# Side-chain changes in a minibinder against a Pedobacter lipid-binding hydrolase

The target is a lipid-binding hydrolase from Pedobacter. The binding site spans several strands and their neighboring loops.

Target sequence: MKKYTYILALFVIMLSACKKDEVIGGTAVQDMSGEWWVQIDGEGGYYQLITYNTADNSSTQMWMDASGFWAGPGQHVSSKINVNVQDLTFSAENAPNVGEYESDEPLTMTITNGKIIKNGAIGPSSKAVTDSISLTIKFSDDPDSYNLRGYHRTKFSGDDH

Starting 73-residue minibinder: SKKLIKKTKRIFKRLTDNFEMQLNRYLFKKNQQAPPEIPLPQAQKNNKLAKKIMKPFKAIMAIILKKVIKAIQ

This is the structural model for those sequences.
């Protein structure tokens, strides 16, 4: 292979690495980050889900952390998940849990149909417009999938659970 | 053995990822509690801080892992 082909390829890679996806004053995944209230299969109580940036400010991955859902009180299931910030979609395939989950076997999770819709929900008490979140999640220790649907936390305490 | 080395590498990666997850969760929640008119510059500052903490932490974890693998072999 020609030496100049490698130099050109390296230069193109450097130009791509210099691109900034960040919005001024935020992270690369700012539009997908938040504290969320979700219900399992549209019924019962609400659980907290948190999405936020990685330390390297990735534009293709974010952290998803859930407390009380799938894990007992005081425990978390958390993984790094794939995102498309242009489409506001997210997914995971056998993503390892790194949260505080009691198990002899490593827990993995698979997320399909992950979607955030700006202004797609309302706070249940306040009726304030907020973003919606939805996903299907399957854990490696359960044969079933679960549909989560919910809303971005509002500033009104009456919408908290 | 190769099986023990693979398991050890997986444990160290999980520990490193757990530390980053908790650090960035803490910084994200701290930023959300700030007054609304302040957060944007603070979010960028917190992101840079997380990166500055994680870089030496990952380097230290890599050194420890190398020594543990060598002791296994």

The binder's first helix lies across target Ile50, Tyr52, Trp63 and Val98, while its second meets the loops around target Gly25 and Ala55. All structures and binding effects are computed predictions, with no experimental measurement behind them. Each variant changes the binder and is compared with the current lead, initially the starting design.

## 1. Lys29→Leu

Lys29, in the first helix, touches target Ile50. With leucine here, predicted association is favored over the starting design. Leu29 keeps that contact and adds target Glu35, while binder Gln32 gains a backbone hydrogen bond to target Lys155. A nonpolar side chain probably suits the neighboring isoleucine better. This variant becomes the current lead.

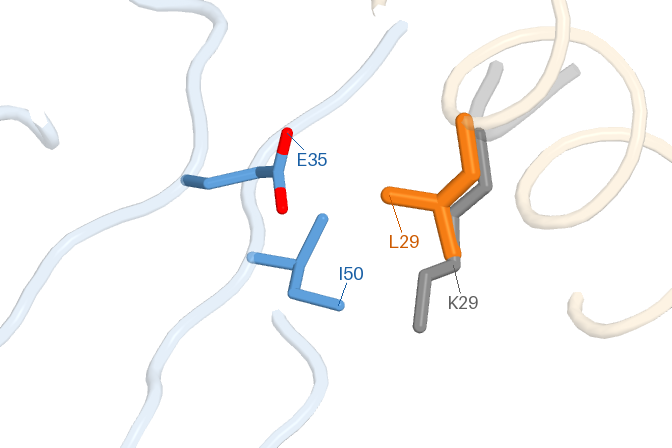
Lys29→Leu beside target Glu35 and Ile50, with the old side chain gray, the new one orange and target residues blue. Each close-up shows one of several predicted models, with close polar atoms joined by dashes; the text counts only contacts that most of the models share.

## 2. Asn24→Met + Lys51→Gln

First-helix Asn24 contacts target Tyr52 and Ala55 and hydrogen-bonds to the Asn53 and Thr54 backbone; second-helix Lys51 grazes target Ala55 and Asp56. Together, the changes seem to help predicted binding.

Met24 trades those hydrogen bonds for packing along target Tyr52, Thr54 and Ala55, and Gln51 hydrogen-bonds to the Ala55 backbone. Binder Gln32 loses its bond to target Lys155. Either change could explain the gain, and both are carried forward.

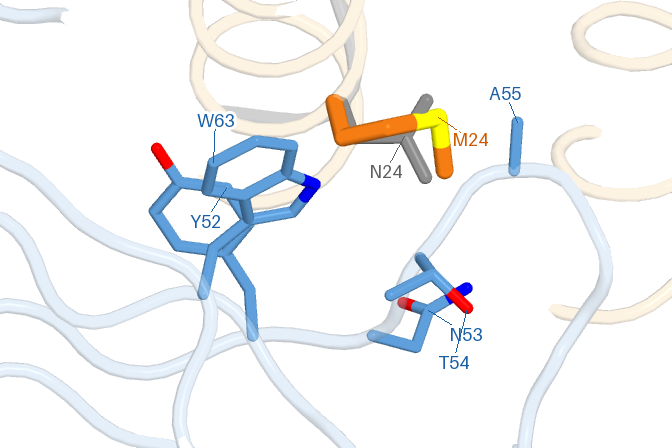
Asn24→Met with target Tyr52, Asn53, Thr54, Ala55 and Trp63.

## 3. Met21→Ile + Leu29→Arg

First-helix Met21 rests against target Trp63, Ser78 and Val98, and its backbone hydrogen-bonds to Tyr52. Binder Leu29 touches target Glu35 and Ile50. With both changes, the binder is predicted to hold the target far less firmly.

The binder shifts, Ile21 exchanges target Val98 for Asp65 and loses the hydrogen bond, and Arg29 finds no lasting partner. Losses at either position may contribute, and neither change is kept.

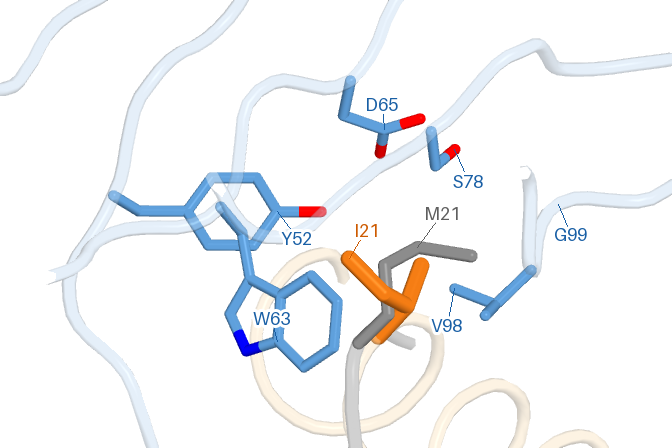
Met21→Ile in the paired variant, near target Tyr52, Trp63, Asp65, Ser78 and Val98.

## 4. Met21→Ile

Here Met21, the neighbor of target Trp63, Ser78 and Val98, changes alone. When isoleucine is introduced, the modelled complex is weaker. The backbone hydrogen bond survives, but the binder moves and loses target Ser78, suggesting that the branched side chain lacks methionine's reach. The milder decline implies that Arg29 added to the penalty in variant 3.

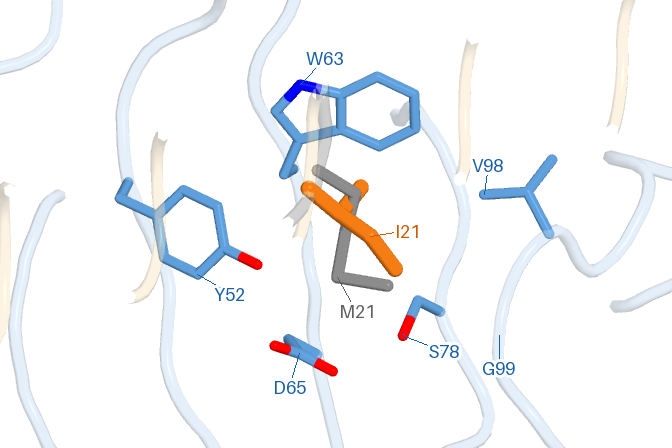
Met21→Ile alone, near target Tyr52, Trp63, Ser78 and Val98.

## 5. Asp17→Leu

First-helix Asp17 lies against target Trp63 and Val98. For this variant, predicted affinity declines. Leucine keeps both contacts, and new polar links form from binder Glu20 to target Lys80 and from binder Asn47 to target Gly26. The contacts do not explain the decline, and Asp17 stays.

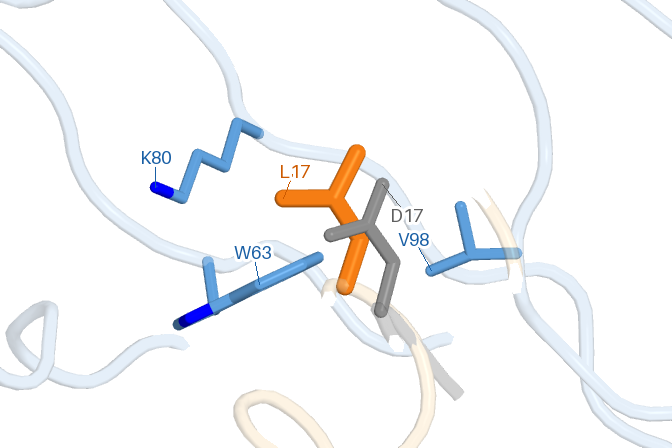
Asp17→Leu beside target Trp63, Lys80 and Val98.

## 6. Gln51→Met

Gln51 hydrogen-bonds to the backbone of target Ala55. For the binder carrying methionine, computed association is on par with the current lead. Met51 leans against target Ala55 and Asp56, perhaps offsetting the lost bond. The lead keeps Gln51.

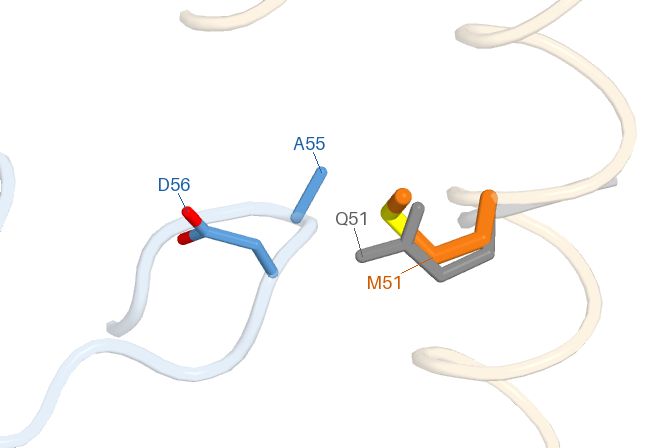
Gln51→Met next to target Ala55 and Asp56.

## 7. Phe28→Thr + Pro41→Leu

First-helix Phe28 covers target Ser33, Gly34, Ile50 and Tyr52, whereas second-helix Pro41 has no persistent target contact. The pair seems to hurt predicted binding.

Thr28 reaches only target Tyr52, and Leu41 remains unengaged. The binder shifts, loosening the contacts of its Arg14 and Met21. Loss of the ring is the likely cause, although this pairing cannot isolate it. Both changes are dropped.

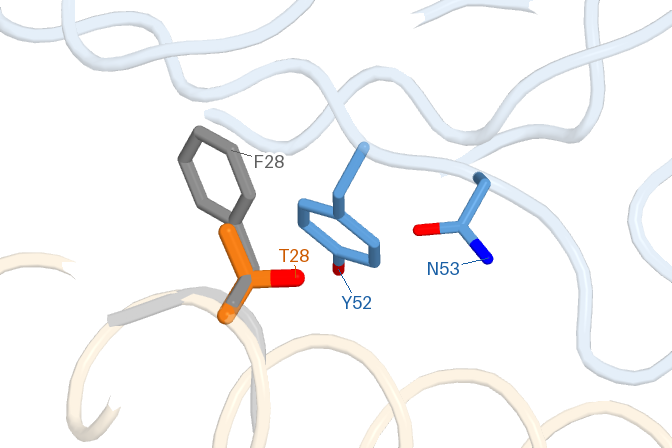
Phe28→Thr near target Tyr52 and Asn53, with the old binder overlaid on the new pose.

## 8. Glu20→Trp

First-helix Glu20 touches and hydrogen-bonds to both target Trp63 and the Ala55 backbone. With tryptophan, the binder is expected to hold the target far less firmly. No reliable bound arrangement emerges. The large ring probably crowds the site and cannot replace the carboxylate as a hydrogen-bond acceptor.

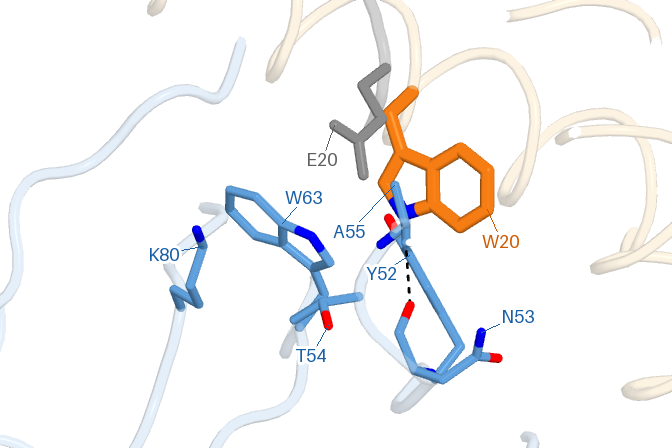
Glu20→Trp with target Tyr52, Ala55, Trp63 and Lys80.

## 9. Met24→Tyr + Gln44→Tyr

Met24 lies along target Tyr52, Thr54 and Ala55, while second-helix Gln44 touches target Val23 and hydrogen-bonds to its backbone. When both tyrosines are introduced, the predicted complex is much weaker. The binder's placement is too uncertain to assign contacts. Either ring may be too bulky, and neither is kept.

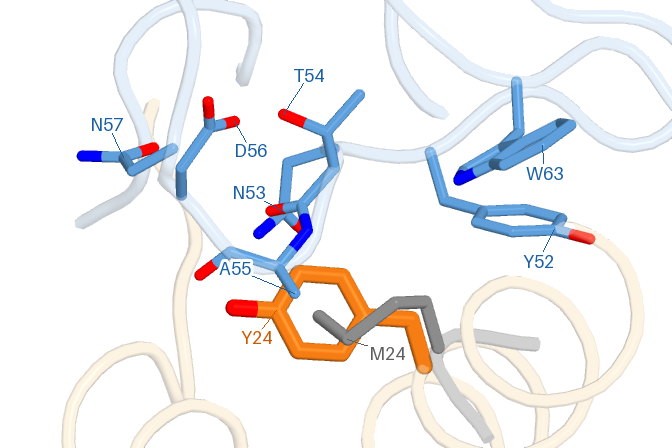
Met24→Tyr overlaid on the earlier design's pose, near target Tyr52 through Asn57 and Trp63.

## 10. Met24→Trp

This variant changes only Met24, beside target Tyr52, Thr54 and Ala55. Predicted affinity declines sharply, and the binder cannot be placed with confidence. This spot appears to accommodate a slim, flexible chain but not a large ring, which would also fit variant 9.

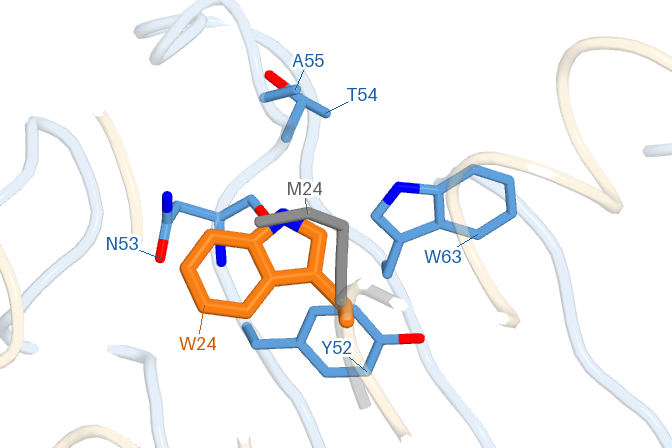
Met24→Trp beside target Tyr52 through Ala55 and Trp63.

## 11. Phe28→Gly

Phe28 spans target Ser33, Gly34, Ile50 and Tyr52. For the binder carrying glycine, predicted association is strongly disfavored relative to the current lead.

Gly28 makes no stable contact. The binder shifts, and its Arg14 and Met21 lose hydrogen bonds to target Gly99 and Tyr52, respectively, as in variant 7. The ring probably seats the whole helix, which glycine may also destabilize.

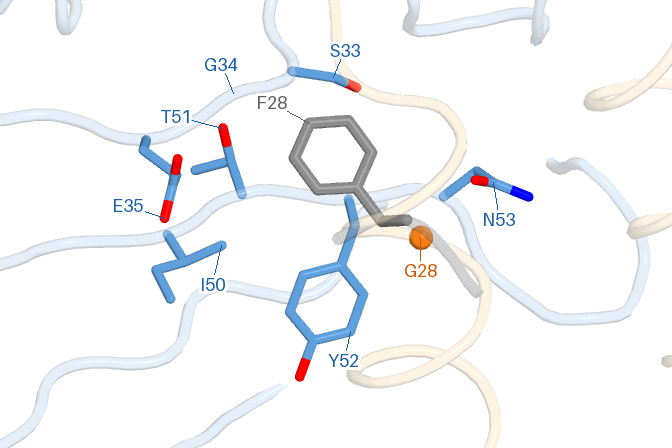
Phe28→Gly with target Ser33, Gly34, Ile50 and Tyr52.

## 12. Pro39→Gln

Second-helix Pro39 has no sustained contact with the target. The change seems to help predicted binding.

Gln39 is equally unengaged, but the binder resettles: its Leu40 gains target Gly26 and Gln30, and its Gln44 also reaches Gly26. Proline restricts the backbone, so replacing it may let this helix fit the target better. This variant becomes the current lead.

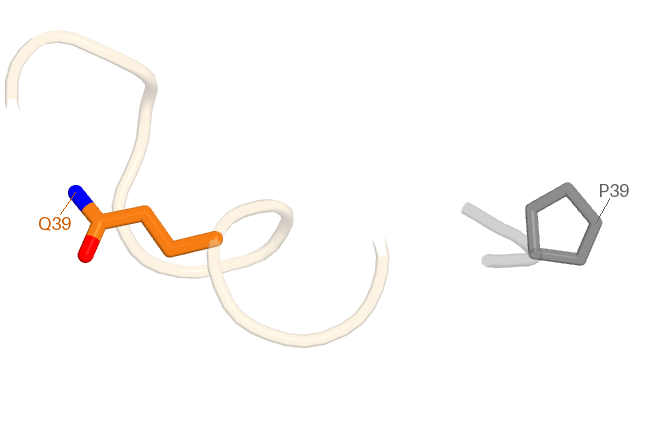
Pro39→Gln with the old binder overlaid on the new pose and no target residue near enough to draw.

## 13. Asn47→Ser

Second-helix Asn47 hydrogen-bonds to target Asn53 and touches Asn57. With serine, the modelled binder holds the target about as firmly. Ser47 retains only the Asn57 contact, but a new salt bridge from binder Glu20 to target Lys80 may compensate. The lead is unchanged.

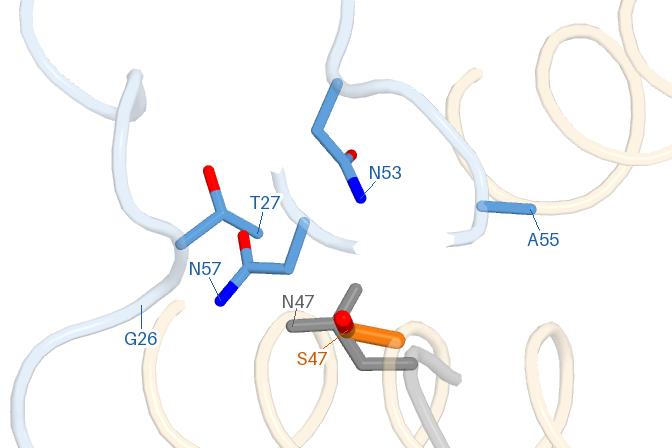
Asn47→Ser near target Gly26, Asn53 and Asn57.

## 14. Glu20→Val + Gln44→Val

Glu20 hydrogen-bonds to target Ala55 and Trp63, and Gln44 now rests against target Gly26. When both valines are introduced, the computed complex is much weaker, with no dependable binding geometry. Valine cannot supply Glu20's hydrogen bonds, an explanation consistent with variant 8, although Val44 may contribute. Neither change is kept.

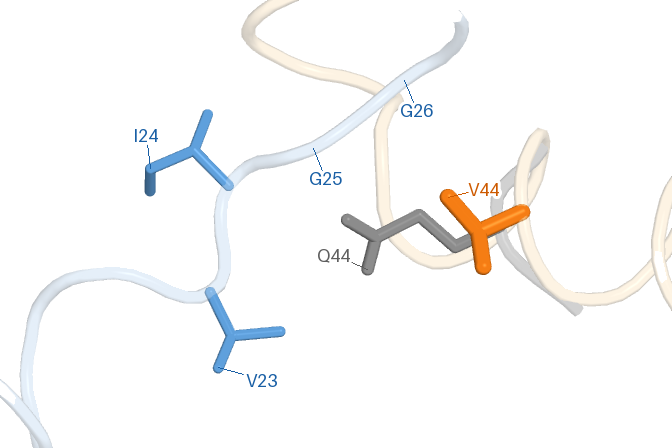
Gln44→Val overlaid on the earlier design's pose, beside target Val23 through Gly26.

## 15. Arg14→Val

First-helix Arg14 touches target Val98 and hydrogen-bonds to the backbone of Asn97 and Gly99. For this variant, predicted affinity holds roughly steady.

Val14 keeps only the Val98 contact. Elsewhere, binder Leu40 gains target Gly25, while binder Arg25 and Gln32 lose polar links to target Glu100 and Glu35. The lost interactions may offer little advantage over bonding with water. The lead retains Arg14.

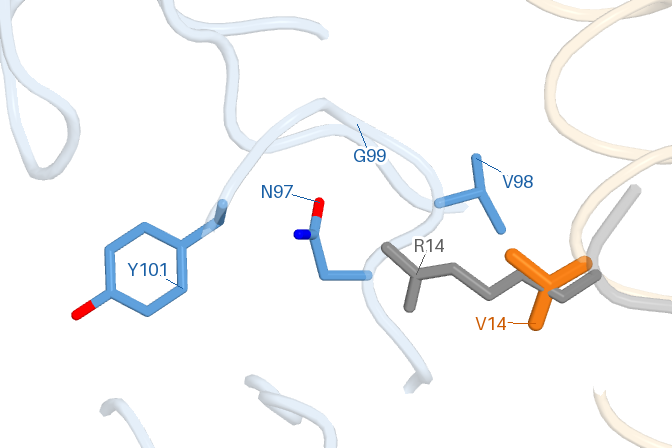
Arg14→Val beside target Asn97, Val98, Gly99 and Tyr101.

## 16. Ala43→Tyr

Second-helix Ala43 touches target Gly26. With tyrosine, predicted association is on par with the current lead. Tyr43 reaches target Thr27 and Gln30 while binder Gln44 loses Gly26, apparently an even exchange. The change is not kept.

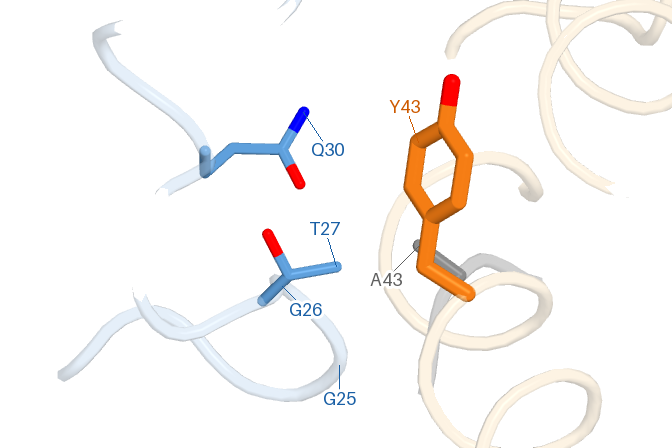
Ala43→Tyr with target Gly25, Gly26, Thr27 and Gln30.

## The resulting design

The best design is variant 12, carrying Lys29→Leu + Asn24→Met + Lys51→Gln + Pro39→Gln. Its predicted binding is far better than that of the starting design, and its interface is modelled with confidence.

Final sequence: SKKLIKKTKRIFKRLTDNFEMQLMRYLFLKNQQAPPEIQLPQAQKNNKLAQKIMKPFKAIMAIILKKVIKAIQ

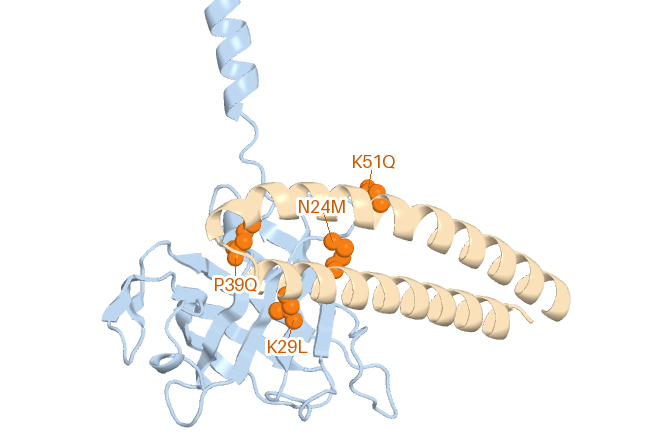
The final complex, with the target pale blue, the binder pale orange and side chains that differ from the start as orange spheres.

## What the predictions favor

The predictions favor an interface carried by the binder's first helix. They prefer phenylalanine at 28 over target Ile50 and Tyr52, leucine beside it at 29, methionine at 21 reaching target Ser78, and glutamate at 20 hydrogen-bonding to target Ala55 and Trp63. Aspartate is preferred to leucine at 17. Flexible methionine suits 24, although its gain is seen only together with Gln51.

In the second helix, glutamine is favored over proline at 39, apparently through an indirect effect. Binder positions 14, 43, 47 and 51 tolerate the single changes tried. The predictions argue against bulky rings at 20 or 24, isoleucine at 21, small residues at 28 and, probably, positive charge at 29.